Researcher: The target is an allene oxide cyclase barrel-like domain-containing protein from Streptosporangiaceae: MSVIAEIITFFTEEDDVKDLYGVFDIGVDEEELRGEPSPWAVIPPGPEERANGGPNAVMLQRSWEAASYVRYELWDGEPSADHSWGHAWIGEVYLSTGRISAMSMVPGFTHHHTVFDLGRRATTWRLRVQWKFLDNDREPLFPRYIYQVDLFTLQFWPPPS

The starting design is a 63-residue minibinder: GLSRKEMIAQIKMSMPLLYALREDLKKKIEEEAPASKIKFQYDKVEAKANVLKKLVKDFIKSL

This is the structural model for those sequences.
Amino acid sequence: MSVIAEIITFFTEEDDVKDLYGVFDIGVDEEELRGEPSPWAVIPPGPEERANGGPNAVMLQRSWEAASYVRYELWDGEPSADHSWGHAWIGEVYLSTGRISAMSMVPGFTHHHTVFDLGRRATTWRLRVQWKFLDNDREPLFPRYIYQVDLFTLQFWPPPS
Amino acid sequence: GLSRKEMIAQIKMSMPLLYALREDLKKKIEEEAPASKIKFQYDKVEAKANVLKKLVKDFIKSL
């Protein structure tokens, strides 16, 4: 299987990544869609999980005081598992617009970041969320000025058929 | 089933989210946003509040 599109969303110190709680279909909010599933209805993951997905949202659990990076990948089919990453969640997510972004939840100032467009509306995707924590380690593909970092990779592909 | 400790953890994750959404609503009211935008934000608050209500109800049932 091959990647069709990918983007690494880098959160800088200016992005206040400490308040990341999930990846949402932000088109629901931007278009003020009514009758679509609310991303806020998705239940957060348990203490041993790092992610839980539902309609229009993937809730993410950060490490204490860690910054976060989110990588989005669109694949043409199920990617091979990379066992160097911790398993966070695998399942299906319905996305009303397919325009997704990481969300910061600051009281009075919740906002989103870089948008990834999956290119299809009203589509149920297969999703694998992978998680890795870097504690003062170096990761060649990530900025070196941020330490103690949760890395989340979201791999999307179409369901069979 | 989830342990009581796991249920408490889910509740503790949900409470700050609900608080943040309520503060967003307050800010929209203070900024005199259009009524439709205020209603849309209220619907987000209601959705998250229902999640918290379910989690607390499940926790109480487990006692």

How does it sit?

Modeller: Its first helix runs from the target's P44 to P47 loop, past Y21, to the turn at P107 and G108. Its second lies along target D29, E32, W40 and I43. All structures and binding effects here are computed predictions, not measurements.

Researcher: True or false: with L21->I, K44->Y and K48->F, predicted binding is weaker than at the start.

Modeller: True, far weaker. All three original residues touch target W40, while K44 also pairs with target D29 and K48 hydrogen-bonds to the target backbone. The variant has no reliable placement, so its contacts are unknown.

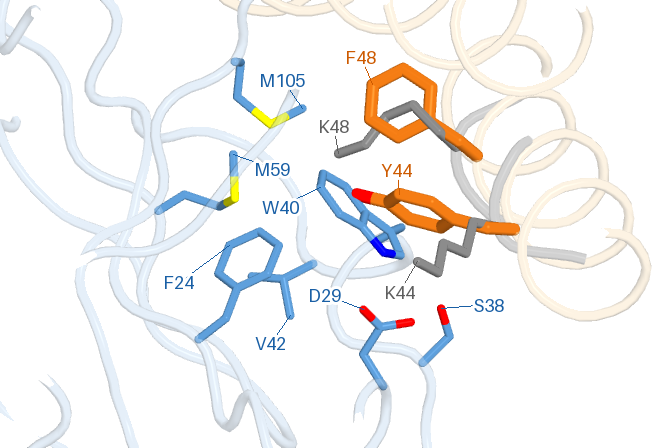
K44->Y and K48->F overlaid on the earlier pose near target D29 and W40, with old side chains gray, new ones orange and target residues blue. Dashes in these pictures mark polar contacts in a single prediction; the description keeps to bonds found in a majority of the models.

Researcher: Does L17->V do anything to binding?

Modeller: Yes, it is predicted to weaken it. Valine keeps leucine's contacts with target Y21 and M105 and adds W40, but binder Y19 and E23 leave target P107. The shorter side chain may seat the helix differently.

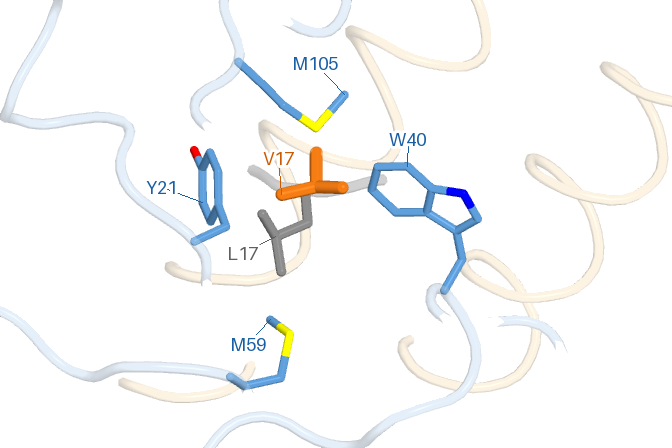
L17->V among target Y21, W40 and M105.

Researcher: I'm deciding whether to order Y19->R, L21->M and A47->Q together. Better or worse?

Modeller: Far worse in prediction, with no dependable pose. Originally Y19 rests on target P107, and L21 and A47 on target W40. Glutamine might crowd that tryptophan, but the three effects can't be separated.

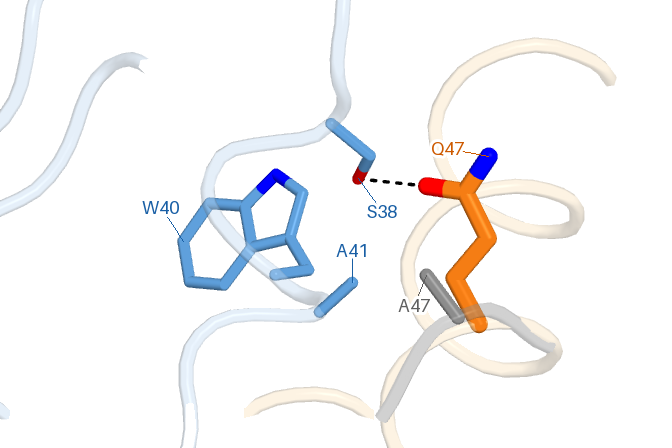
A47->Q beside target S38, W40 and A41.

Researcher: Is the variant with Y19->F, K44->I and K48->R worse at binding?

Modeller: Yes, far worse as modelled. Arginine preserves lysine's bonds to the backbone of target W40 and V42. However, F19 leaves target P107, and I44 touches target W40 without the salt bridge to D29. Either loss could matter.

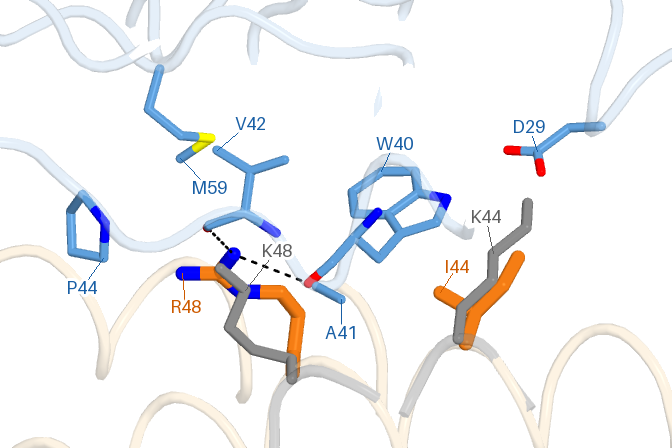
K48->R and K44->I near target D29, W40 and V42.

Researcher: True or false: A20->N loosens predicted binding.

Modeller: False; it tightens it, and this becomes the working design. Alanine simply rests against target P107. Asparagine keeps that contact and hydrogen-bonds to the backbone of target V106 and G108. Satisfying those polar groups probably outweighs the packing lost by neighbouring binder residues.

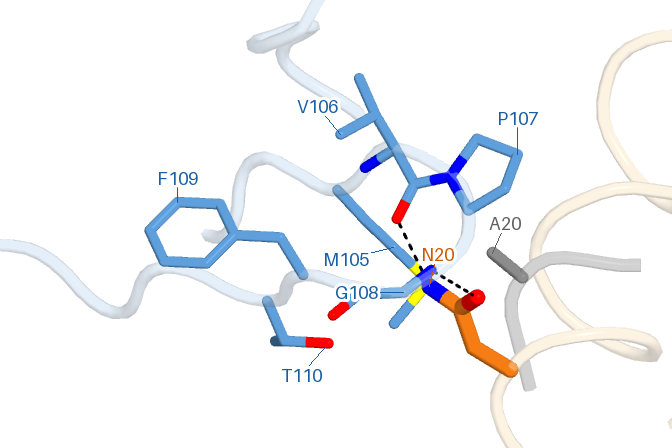
A20->N beside target V106, P107 and G108.

Researcher: Does adding L2->N, L21->N and S36->K change anything?

Modeller: Yes, expected binding falls sharply, and no pose is trustworthy. Beforehand, L2 has no stable partner, L21 touches target W40, and the S36 backbone bonds to target R34. A small amide may be a poor substitute for leucine against an aromatic ring.

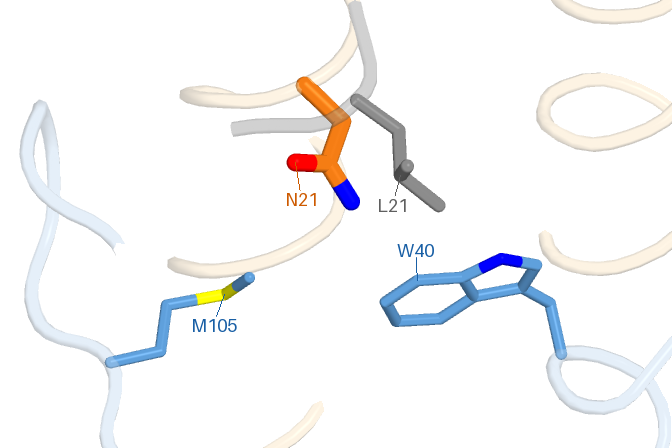
L21->N overlaid on the earlier pose near target W40 and M105.

Researcher: Would L2->F, L21->K and L55->F be a better or worse order than the working design?

Modeller: Much worse, by prediction. Binder L55 only grazes target I43 and P44 to begin with, and lysine would put a charge where L21 meets target W40. That is a plausible cost, but the variant can't be placed reliably.

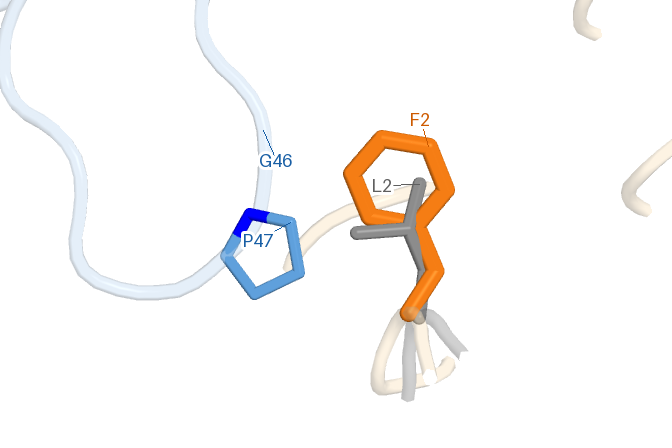
L2->F overlaid on the earlier pose near target G46 and P47.

Researcher: Is the trial with E6->D, E23->K and K48->M worse?

Modeller: No, predicted binding improves, and all three join the working design. D6 stays on target P47, though near the like-charged E48. K23 brushes target G108, where E23 had no stable contact. M48 keeps the packing on target W40 but gives up a backbone hydrogen bond. These contacts don't readily explain the gain.

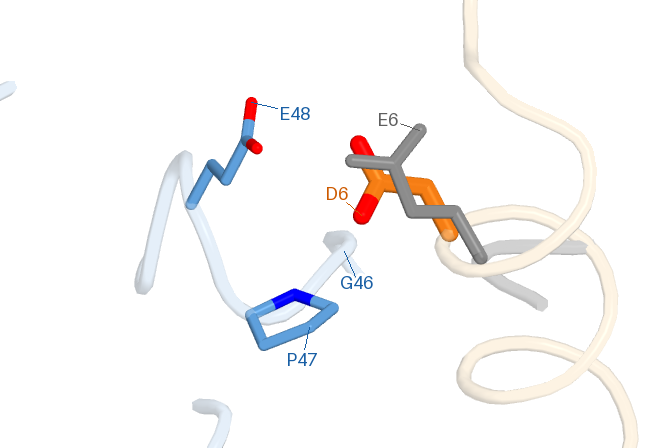
E6->D beside target G46, P47 and E48.

Researcher: True or false: D6->N, L17->V and N20->G together weaken binding.

Modeller: True, greatly, in the prediction. N6 gains a bond to the backbone of target P47, and V17 keeps leucine's partners. But glycine loses the bonds to target V106 and G108, and binder Q10 loses its bond to target P44. The earlier single mutations make both V17 and G20 suspects.

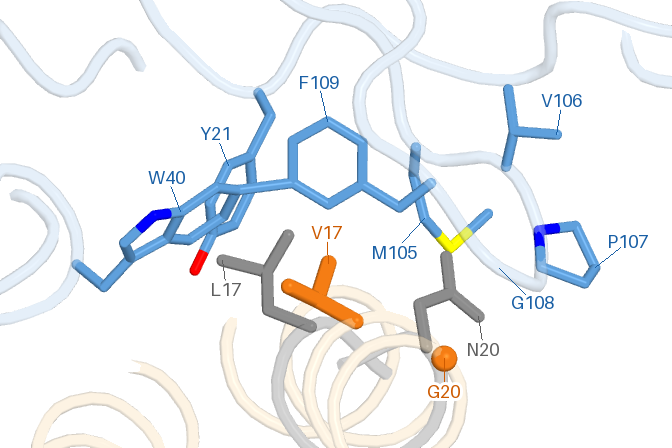
L17->V and N20->G near target Y21, M105, V106 and G108.

Researcher: Does K37->N matter at all?

Modeller: Yes, it weakens computed binding greatly. The salt bridge to target E32 becomes a hydrogen bond from a shorter, neutral side chain, suggesting that lysine's charge or reach matters.

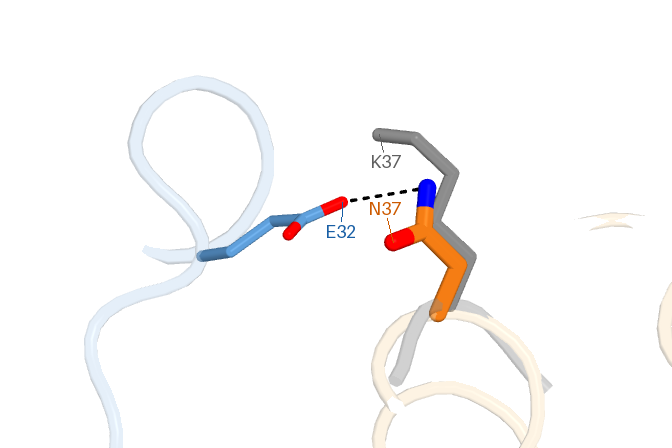
K37->N beside target E32.

Researcher: Suppose I order L2->D, A47->S and V51->I. Better or worse?

Modeller: Worse; predicted binding drops steeply. D2 loses a faint contact with target E49, S47 adds a hydrogen bond to target S38, and I51 still meets target A41 and I43. Such modest changes leave the drop unexplained.

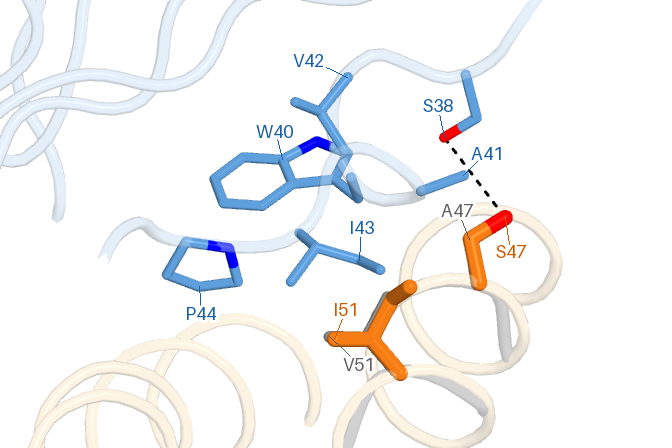
V51->I and A47->S near target S38, W40, A41 and I43.

Researcher: Is M13->E worse than the working design?

Modeller: Yes, far worse as modelled. Methionine lies against target Y21, P44 and M59, whereas glutamate meets only target Q61. A carboxylate probably suits that largely nonpolar patch poorly, since shedding its water is costly.

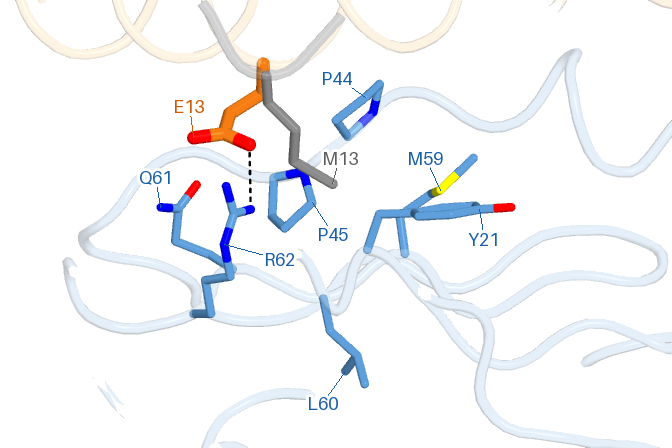
M13->E among target Y21, P44, M59 and Q61.

Researcher: True or false: the variant with Q10->R, F40->L and K54->Q binds less tightly.

Modeller: True, far less, by prediction. R10 gains a salt bridge to target E49, but Q54 leaves target I43. And where F40 covers target V28, D29, E32 and R34, leucine only skims target D29 and E31. The lost packing may outweigh the new charge pair.

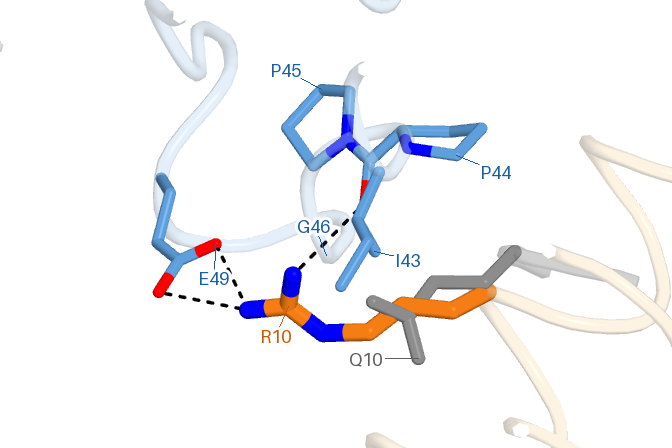
Q10->R near target P44, P45, G46 and E49.

Researcher: Do A9->G, M13->F and P16->E do anything?

Modeller: Yes, they strengthen predicted binding and are carried forward. G9 eases off target P47. F13 keeps target Y21 and P44, trading M59 for P45, L60 and Q61. E16 hydrogen-bonds to target Y21, whereas proline touched target M105. Aromatic packing and the new bond may both help, although binder N20 loses its bond to target G108.

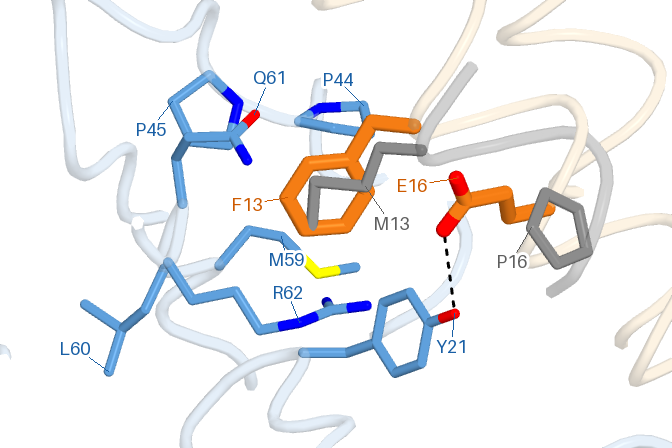
M13->F and P16->E among target Y21, P44, P45, L60 and Q61.

Researcher: If I order K54->Y, should I expect better or worse binding?

Modeller: Neither; the prediction is about the same, so lysine stays. Tyrosine turns a glancing contact with target I43 into fuller packing, which apparently adds little.

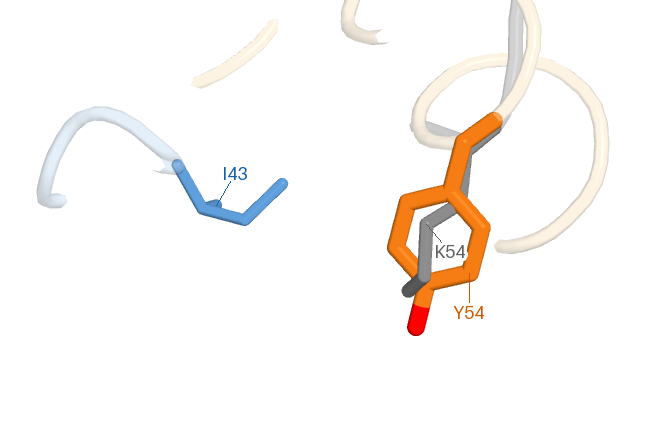
K54->Y beside target I43.

Researcher: Is the combination of L17->E, F40->M and V51->F worse?

Modeller: Yes, predicted to be far worse, with no credible pose. It alters three packing sites: L17 on target Y21 and M59, F40 around target D29, and V51 on target A41 and I43. Buried charge, a lost ring or excess bulk could each contribute.

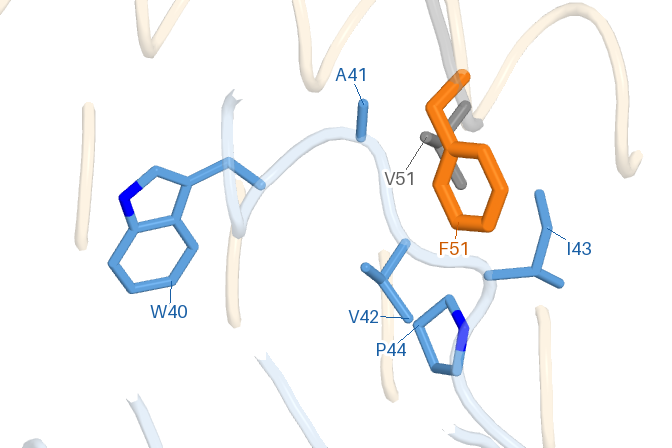
V51->F overlaid on the earlier pose near target A41 and I43.

Researcher: True or false: L21->W weakens binding.

Modeller: True, and the modelled loss is large. Leucine touches target W40 and M105, while tryptophan keeps only W40. The binder shifts, and its L2, K5 and D6 lose packing on the target's G46 to E49 loop. The ring is probably too bulky here.

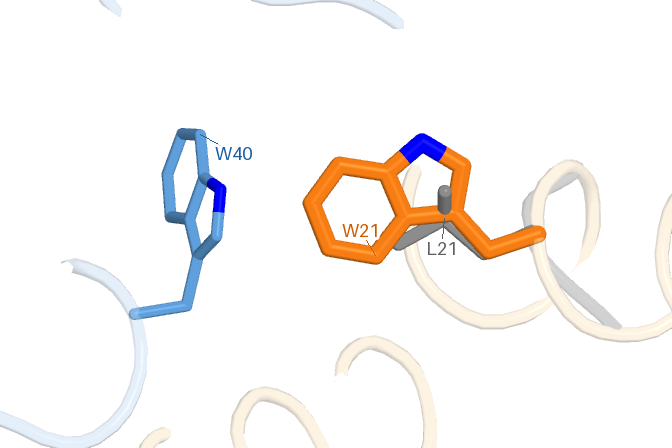
L21->W beside target W40, with the old binder overlaid on the new pose.

Researcher: Does K44->I have any effect by itself?

Modeller: Yes, expected binding is far weaker, and the placement becomes uncertain. Lysine both lies against target W40 and pairs with target D29. Isoleucine can't supply that charge, which may explain why every variant replacing K44 fares badly.

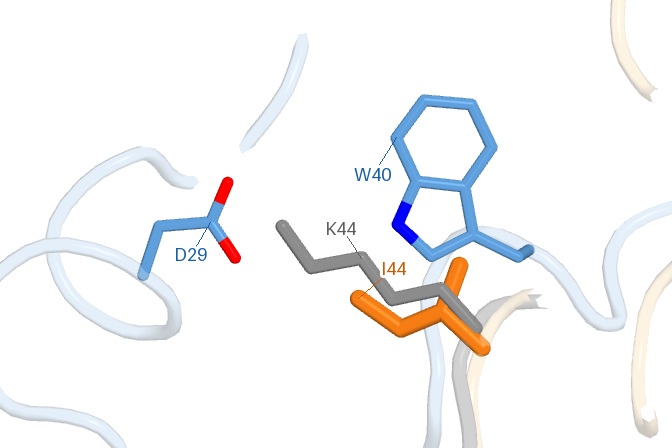
K44->I overlaid on the earlier pose near target D29 and W40.

Researcher: Would ordering L2->I, G9->P and K37->L get me better or worse binding?

Modeller: Much worse, by prediction. I2 leaves target E49, and L37 touches target E32 without the salt bridge. P9 packs against target P47, which glycine only brushed, but may strain the helix. The lost charge echoes K37->N, though this trial doesn't isolate it.

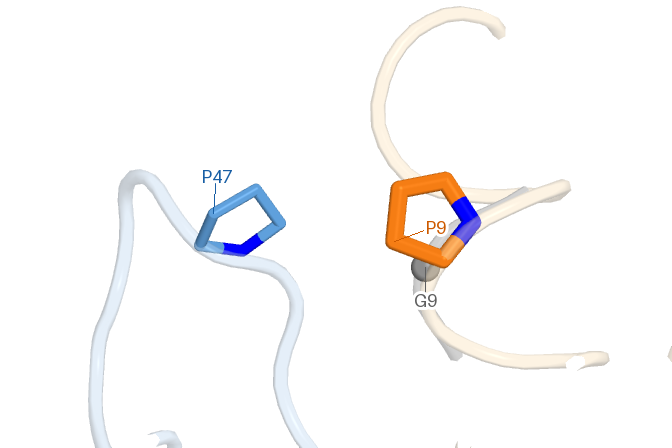
G9->P beside target P47.

Researcher: Which design comes out best overall?

Modeller: The one carrying E6->D, A9->G, M13->F, P16->E, A20->N, E23->K and K48->M. Its interface is confidently modelled, and its predicted binding is far better than at the start: GLSRKDMIGQIKFSMELLYNLRKDLKKKIEEEAPASKIKFQYDKVEAMANVLKKLVKDFIKSL

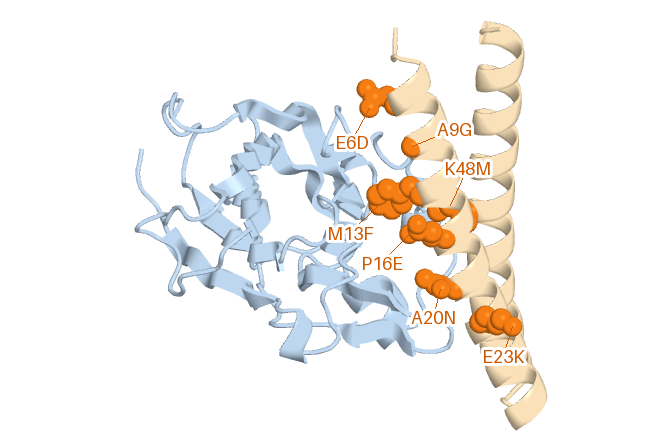
The final complex, with the target pale blue, the binder pale orange and side chains that differ from the start as orange spheres.

Researcher: So what does this target want from a binder?

Modeller: On the second helix, the predictions favor lysines at 37 and 44 facing target E32 and D29, with F40 spread between them and A47, M48 and V51 covering target W40, A41 and I43.

On the first, they favor leucines at 17 and 21 and a large nonpolar residue at 13, against the patch around target Y21 and W40. Asparagine is preferred at 20, although it ends up packing rather than hydrogen-bonding. Binder Q10, D24 and K27 bond to the target's backbone, and E16 to target Y21. Support for F13, E16, F40 and M48 comes only from grouped mutations, and D24 and K27 are never varied.

The predictions argue against neutralizing either of the lysines at 37 and 44, putting an acid at 13, shortening 17 to valine or enlarging 21 to tryptophan.